Client: What are the two sequences?

Consultant: The target is ribosome maturation factor RimM from Mycoplasma, possibly a single domain of it: MNANLIKIGVIVNTFSIKGQVKVILNSDIVIDDLNKINTFFIETNDNFQVLRIQEINLNKNYLIVKFLNLNNINDVIKFKNKEIYCLKNQNITQLVSLINFKFTSFKTNGIIIDYMNNSYQQLIKVKSEDLKEFWVPLVDVFIKEIDYENQIIIAKNVEGLK

The starting design is a 93-residue minibinder: SEEEAEALIAKHPGNPASQFLASGFQPGLTEEEFQGMLELYRKIAKRRLKRLEESGATDEETAKEIAILRALLELAKAEPDREFISRLVALAQ

Predicted complex (target, then binder):
């Protein structure tokens, strides 16, 4: 059976006396729709639990999260330095998982060989069948569809990027 | 087996391994959440079992914990149905 969870980051500290926490995201994680993330899975000292998200906000590479029914700092201090996971779905993209996907477009076919995530954009690196390597931003202008089942990225408008 | 896991938990509901199962599989999980918890359980149970085996402890209670963890890990790898897990949790209560 394939994995159902994506490791997305770490709770690095509490954030407020009202029970908010600060999460640093792993560099390969892209949040596609923040408001559709409802649940974290957390691994603590040889144990695990599910946490329901009441409120979630993104600041650059970190999240501020309030969990349902955890209303003060004492409820969440135990989660400091613990890794968190989300369900594998369309709300989060794990860039490293795209390595070795097939890349197809009007005239250019290839394979994804690398990724980059910076403060402005997320990119994948394509090695085309003619052995050229080029970067493609992960935005709708260039990406028509990512088919996770068949491991194919269907692209458009990429000839100028080659 | 399912039968072996059920018998072990019924006989030793207070054992740390039985309580470990019950702590993660609380009521109200969606199907997707259950599958995620099962995946996490496999990871953590395997790590916990390895640590116990490497500890060198030979007392009867540790041997029981190891036996229960082995049975539960094999069950978790076989992708047990949700109702069966709920029954095991109830036995550990």
């Amino acid at each position: 059976m394939n994995a159902n969870l994506i490791k997305i980051g770490v709770i690095v500290n509490t954030f407020s006396i009202k029970g908010q926490v600060k999460v640093i995201l792993n560099s390969d994680i892209v949040i596609d729709d923040l408001n559709k993330i409802n649940t974290f899975f957390i691994e603590t000292n040889d144990n695990f639990q599910v946490l329901r998200i009441q409120e979630i906000n993104l600041n650059k590479n970190y999240l501020i999260v309030k969990f349902l029914n955890l209303n003060n700092i004492n409820d969440v201090i135990k989660f400091k330095n613990k890794e968190i996971y989300c369900l594998k779905n369309q709300n989060i993209t794990q860039l490293v998982s795209l390595i070795n996907f097939k890349f197809t477009s009007f005239k250019t076919n290839g394979i994804i060989i690398d990724y980059m995530n910076n403060s402005y954009q997320q990119l994948i690196k394509v090695k085309s069948e003619d052995l050229k390597e080029f970067w493609v931003p992960l935005v709708d202008v260039f990406i028509k569809e990512i088919d996770y089942e068949n491991q194919i990225i269907i692209a458009k408008n990429v000839e100028g990027l080659k | 087996s399912e039968e072996e896991a059920e018998a072990l938990i019924a006989k030793h509901p207070g054992n740390p391994a039985s309580q470990f199962l019950a702590s993660g599989f609380q009521p109200g999980l969606t199907e997707e959440e259950f599958q995620g918890m099962l995946e996490l359980y496999r990871k953590i149970a395997k790590r916990r079992l390895k640590r116990l085996e490497e500890s060198g402890a030979t007392d009867e209670e540790t041997a029981k914990e190891i036996a229960i963890l082995r049975a539960l890990l094999e069950l978790a790898k076989a992708e047990p149905d949700r109702e069966f897990i709920s029954r095991l949790v109830a036995l550990a209560q």

Client: Where does it sit?

Consultant: On target strands bearing L5, F41, E43, F48, V50, R52 and Y85, and loops bearing N4, D46 and N47. Binder helix 3 supplies most contacts, helped by helix 2 and the loop between them. All structures and outcomes here are computed from predicted interfaces, not measured.

Client: What does G36→L do?

Consultant: This variant scores far below the parent sequence. G36, in helix 3, only grazes target N4, L5 and F41, and with leucine there is no reliable pose. Glycine probably lets the helix approach closely, leaving no room for a bulky side chain.

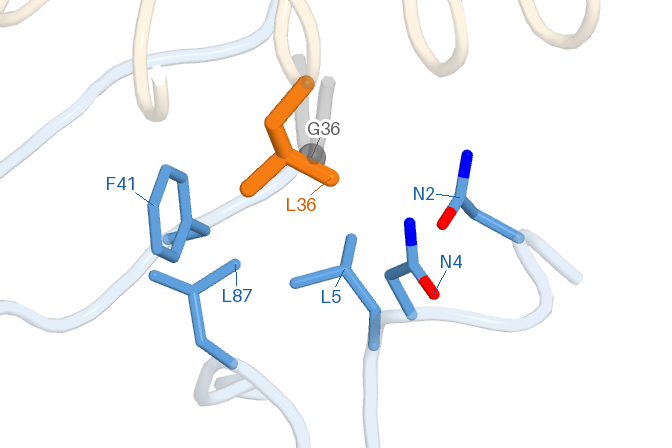
G36→L near target N4, L5 and F41, with the old side chain gray, the new one orange and target residues blue. Throughout, dashed lines are the polar contacts of just the one model drawn; only those that persist from model to model count as bonds in the text.

Client: And E33→D with Q35→H?

Consultant: Computed binding drops sharply. In helix 3, E33 hydrogen-bonds to target T39, rests on target F41 and forms a salt bridge with target R52, while Q35 brushes target N4. The variant has no dependable placement. Aspartate may be too short to cover that patch, though histidine could also be responsible.

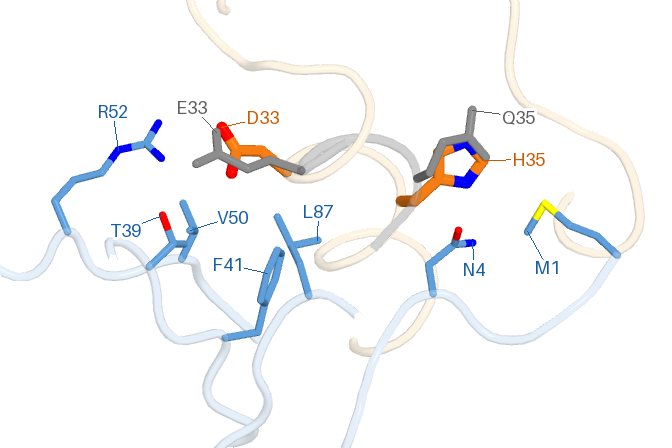
E33→D and Q35→H, overlaid on the parent's pose, near target N4, T39, F41 and R52.

Client: What about F20→I, E33→Q and L40→F?

Consultant: They are predicted to be strongly deleterious, and the pose becomes uncertain. In the parent, F20 of helix 2 and L40 of helix 3 both lie against target F48, with L40 also touching target Y85. Reshaping both may spoil that fit, but E33 changes too, so the cause is unresolved.

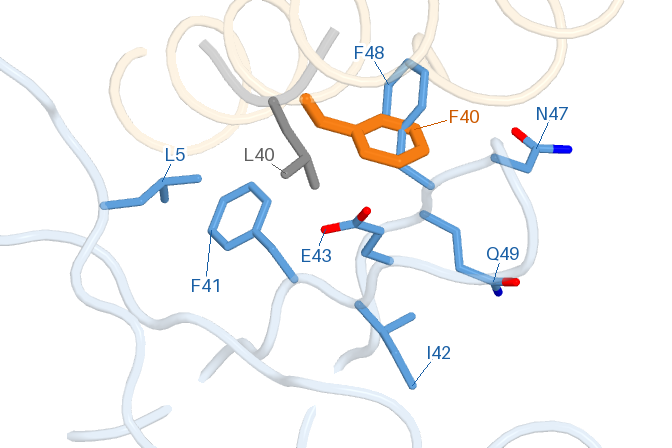
L40→F, overlaid on the parent's pose, near target L5, F41 and F48.

Client: How do I44→Y and R51→M fare?

Consultant: The pair is inferior by the score. In helix 3, I44 touches target E43, D46 and F48, whereas tyrosine keeps only F48. Uncharged methionine gives up R51's salt bridge to target D46. Binder F20 gains contact with D46, but the S23 and E33 hydrogen bonds and the K43 salt bridge disappear, suggesting a shifted interface.

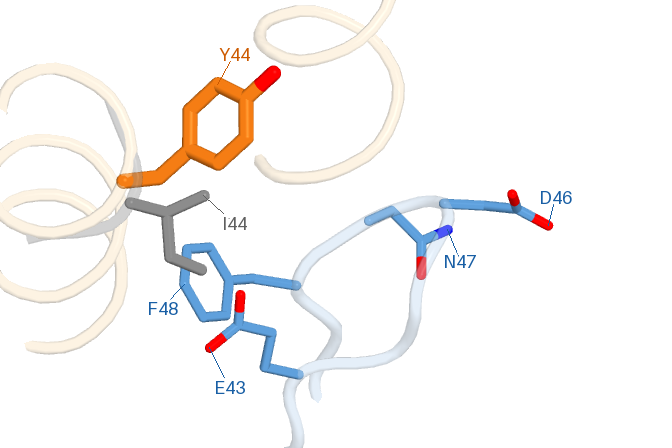
I44→Y beside target E43, D46, N47 and F48.

Client: What happens with A63→R?

Consultant: It is predicted to be neutral. Neither side chain at this helix 4 position makes steady contact with the target, and the parent sequence stays.

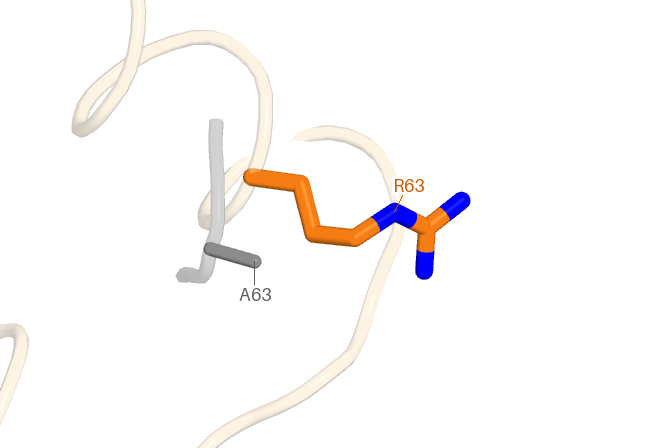
A63→R, with no target residue close enough to draw.

Client: And L21→V, Y41→F and T58→D?

Consultant: This variant is predicted to bind better and becomes the parent sequence. Binder position 41, in helix 3, still rests on target F48 without its hydroxyl. Positions 21, in helix 2, and 58, in a loop, have no lasting target contact before or after. Elsewhere, binder Q26 now touches target V50 and hydrogen-bonds to its backbone, and binder R48 meets target D46. Phenylalanine may suit its nonpolar neighbour better, but no substitution can be credited alone.

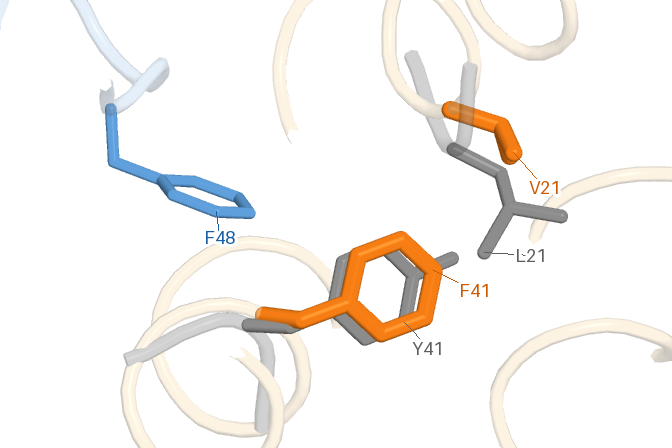
Y41→F and L21→V, with target F48.

Client: What do M37→K, E39→R and R51→M give?

Consultant: A score far below the parent's, with no trustworthy pose. All lie in helix 3. M37 covers target F41, F48 and Q49, E39 hydrogen-bonds to target N4, and R51 pairs with target D46. Placing a charge against aromatic rings, reversing another and removing a salt bridge could each be costly.

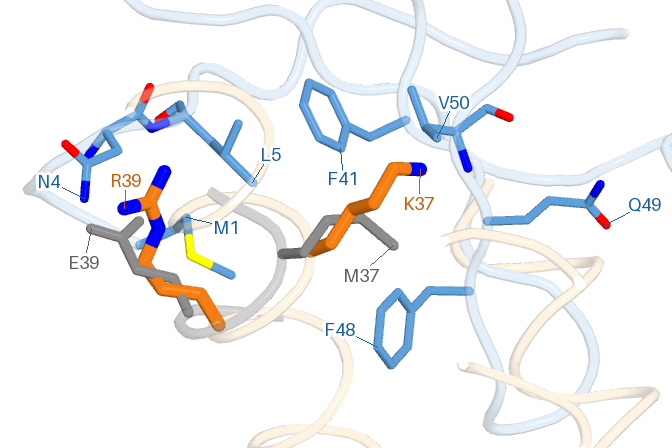
E39→R and M37→K, overlaid on the parent's pose, near target N4, L5, F41 and F48.

Client: What about R48→E?

Consultant: Computed binding goes down steeply. Binder R48, in helix 3, lies against target D46 and hydrogen-bonds to its backbone. The glutamate variant has no settled pose, plausibly because its side chain cannot donate that bond and repels the aspartate.

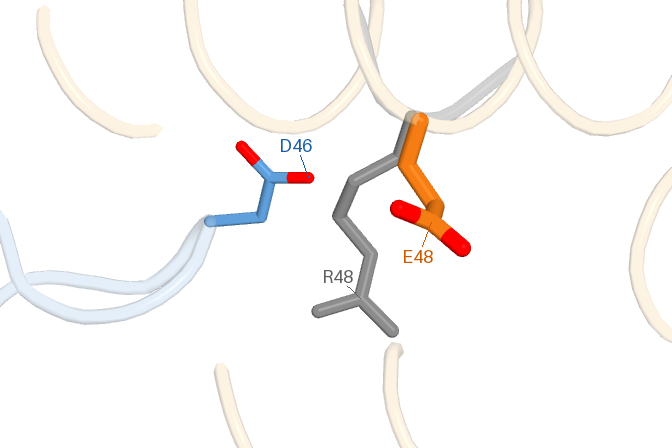
R48→E, overlaid on the parent's pose, beside target D46.

Client: And L40→Q, F41→D and R51→K?

Consultant: They are predicted to bind much worse, and no convincing complex emerges. L40 sits among target L5, F41, F48 and Y85, and binder F41 also meets target F48. Polar replacements probably suit this hydrophobic patch poorly. Lysine keeps the charge that R51 offers target D46, but its own effect is unknown.

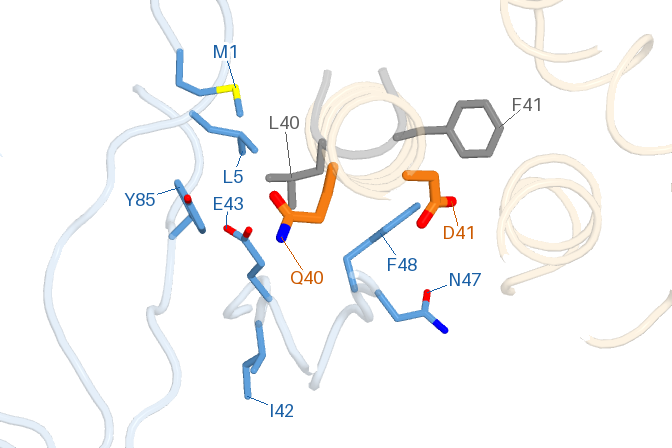
L40→Q and F41→D, overlaid on the parent's pose, near target L5, F48 and Y85.

Client: How does E6→A do?

Consultant: It scores above the parent sequence and is carried forward. Neither residue at this helix 1 position steadily touches the target, and binder L29 loses its contact with target V50. The contacts do not explain the gain.

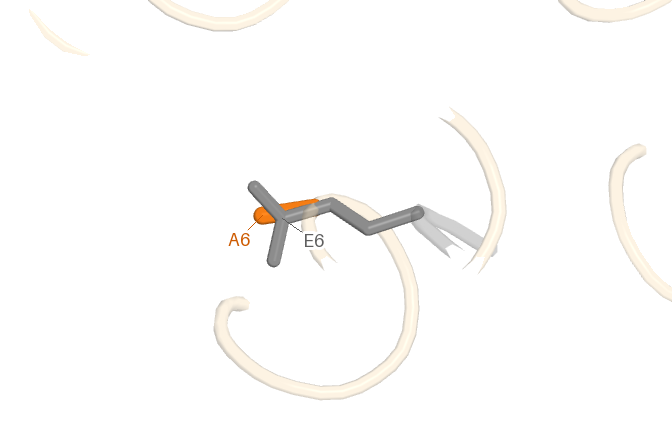
E6→A, with no target residue near enough to show.

Client: What about E33→L with M37→A?

Consultant: The pair is predicted to be beneficial, and both enter the parent sequence. Leucine trades E33's hydrogen bond and salt bridge for nonpolar contact with target T39, F41 and L87. Alanine keeps M37's contact with target F48 but no longer reaches target V50. Binder R47 gains contact with target N45, while binder G28 and E32 let go of target R52 and L87, respectively. So the salt bridge at 33 is dispensable here. Hydrophobic coverage may matter more, which would fit the aspartate and glutamine variants, although position 33 never changes alone.

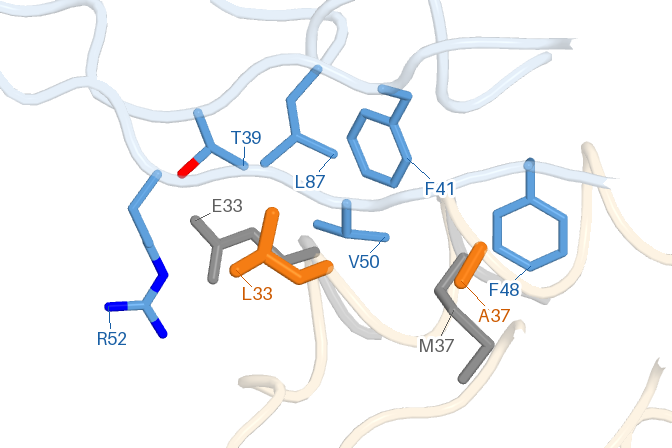
E33→L and M37→A near target T39, F41, F48, V50, R52 and L87.

Client: And E39→R with L40→I?

Consultant: That variant is inferior to the parent by the score. E39 hydrogen-bonds to the backbone of target N4 and L5. Arginine bonds to the backbone of target A3 instead, keeping a hydrogen bond to N4 but losing L5. Isoleucine retains leucine's hydrophobic partners but misses target E43, and binder R47 leaves target N45. A likely factor is that glutamate can accept bonds from backbone NH groups, which arginine's side chain cannot.

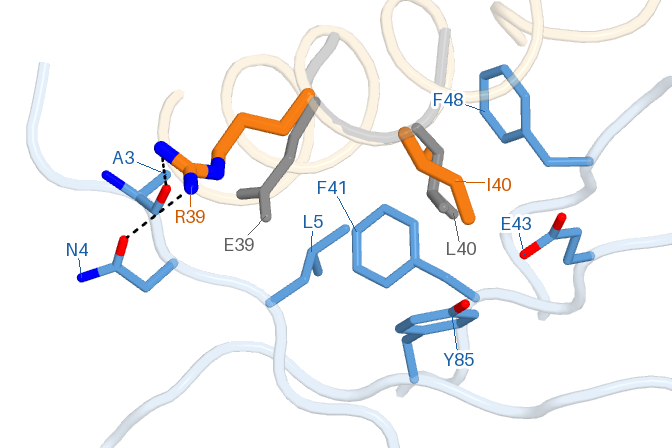
L40→I and E39→R near target A3, N4, L5, F41, E43, F48 and Y85.

Client: What do F20→E, R42→V and R82→Q do?

Consultant: They are predicted to be highly deleterious, leaving the placement in doubt. F20 leans on target N47 and F48, where a carboxylate is probably a poor substitute for a ring. R42 in helix 3 and R82 in helix 5 have no regular target partners, though changing them could affect the binder's fold.

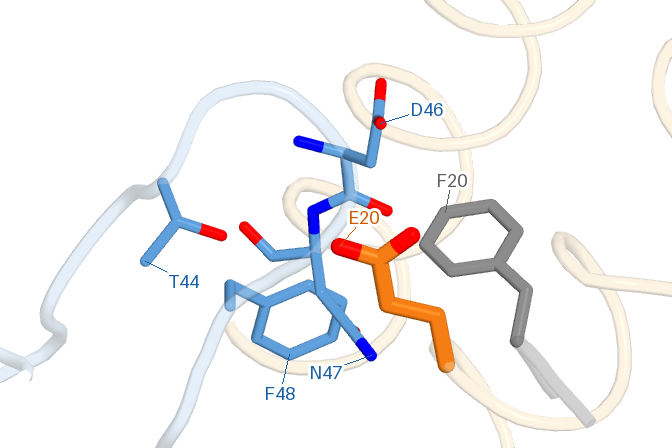
F20→E, overlaid on the parent's pose, near target D46, N47 and F48.

Client: And F20→Y, A37→S and E39→R?

Consultant: Computed binding falls a long way, without a reliable pose. F20 and A37 both touch target F48, and each replacement adds a hydroxyl that may be awkward to bury there. E39→R also appears in the two other lower-scoring variants I described, so it may share the blame.

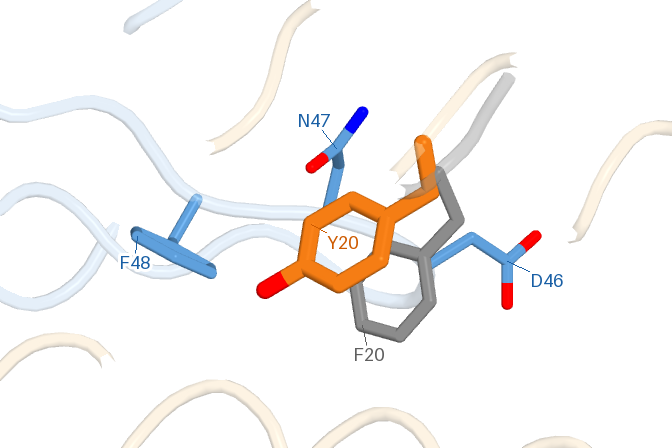
F20→Y, overlaid on the parent's pose, beside target D46, N47 and F48.

Client: What about L29→A with L40→Q?

Consultant: This pair scores well below the parent, by a large margin, and cannot be placed with confidence. Loop residue L29 is again touching target V50 in the parent, and alanine may fall short of it. Glutamine puts a polar amide where L40 meets target L5, F41, E43, F48 and Y85. Both plausibly cost hydrophobic contact.

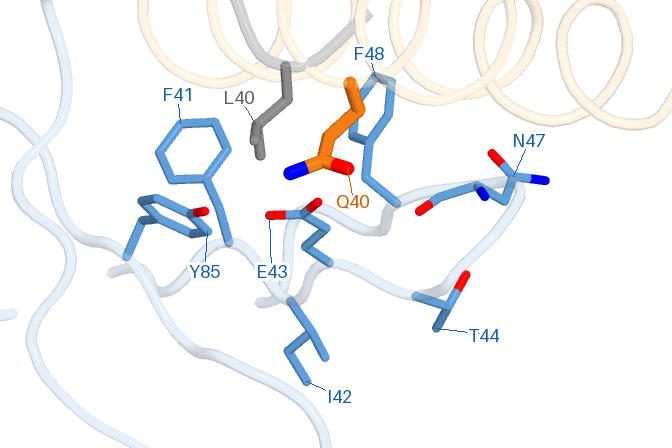
L40→Q, overlaid on the parent's pose, near target F41, E43, F48 and Y85.

Client: Which design comes out best overall?

Consultant: The one carrying E6→A, L21→V, E33→L, M37→A, Y41→F and T58→D. It scores far above the start, with a confidently predicted interface: SEEEAAALIAKHPGNPASQFVASGFQPGLTEELFQGALELFRKIAKRRLKRLEESGADDEETAKEIAILRALLELAKAEPDREFISRLVALAQ

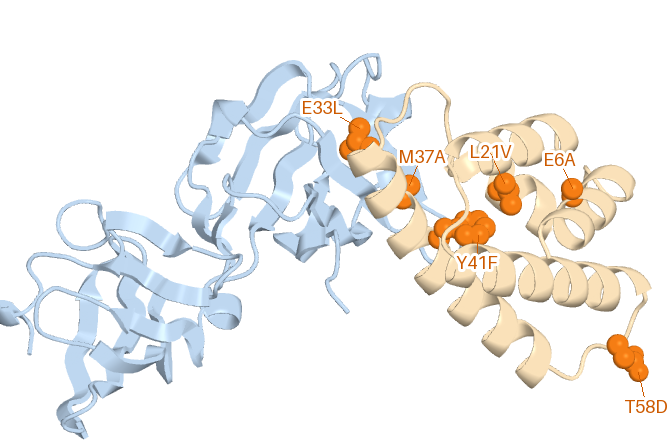
The final complex, with the target pale blue, the binder pale orange and side chains that differ from the start as orange spheres.

Client: So what does this target want from a binder?

Consultant: The predictions favor nonpolar cover for target F48, supplied by binder F20, A37, L40, F41 and I44. L33 and L40 extend that cover over target F41, L29 meets target V50, and position 36 does best staying small.

Around this centre, they favor matched polar partners. Binder E39 bonds to the backbone of target N4 and L5, S23 to target N47, and Q26 to the backbone of target V50. Positive side chains face the target's acids, with binder K43 and R47 at E43, and binder R48 and R51 at D46.

The clearest things to avoid are leucine's bulk at binder position 36 and a negative charge at 48, since each scores far lower on its own. Combined substitutions also argue, less directly, against polar groups beside target F48, arginine at 39, and replacing L40 or R51.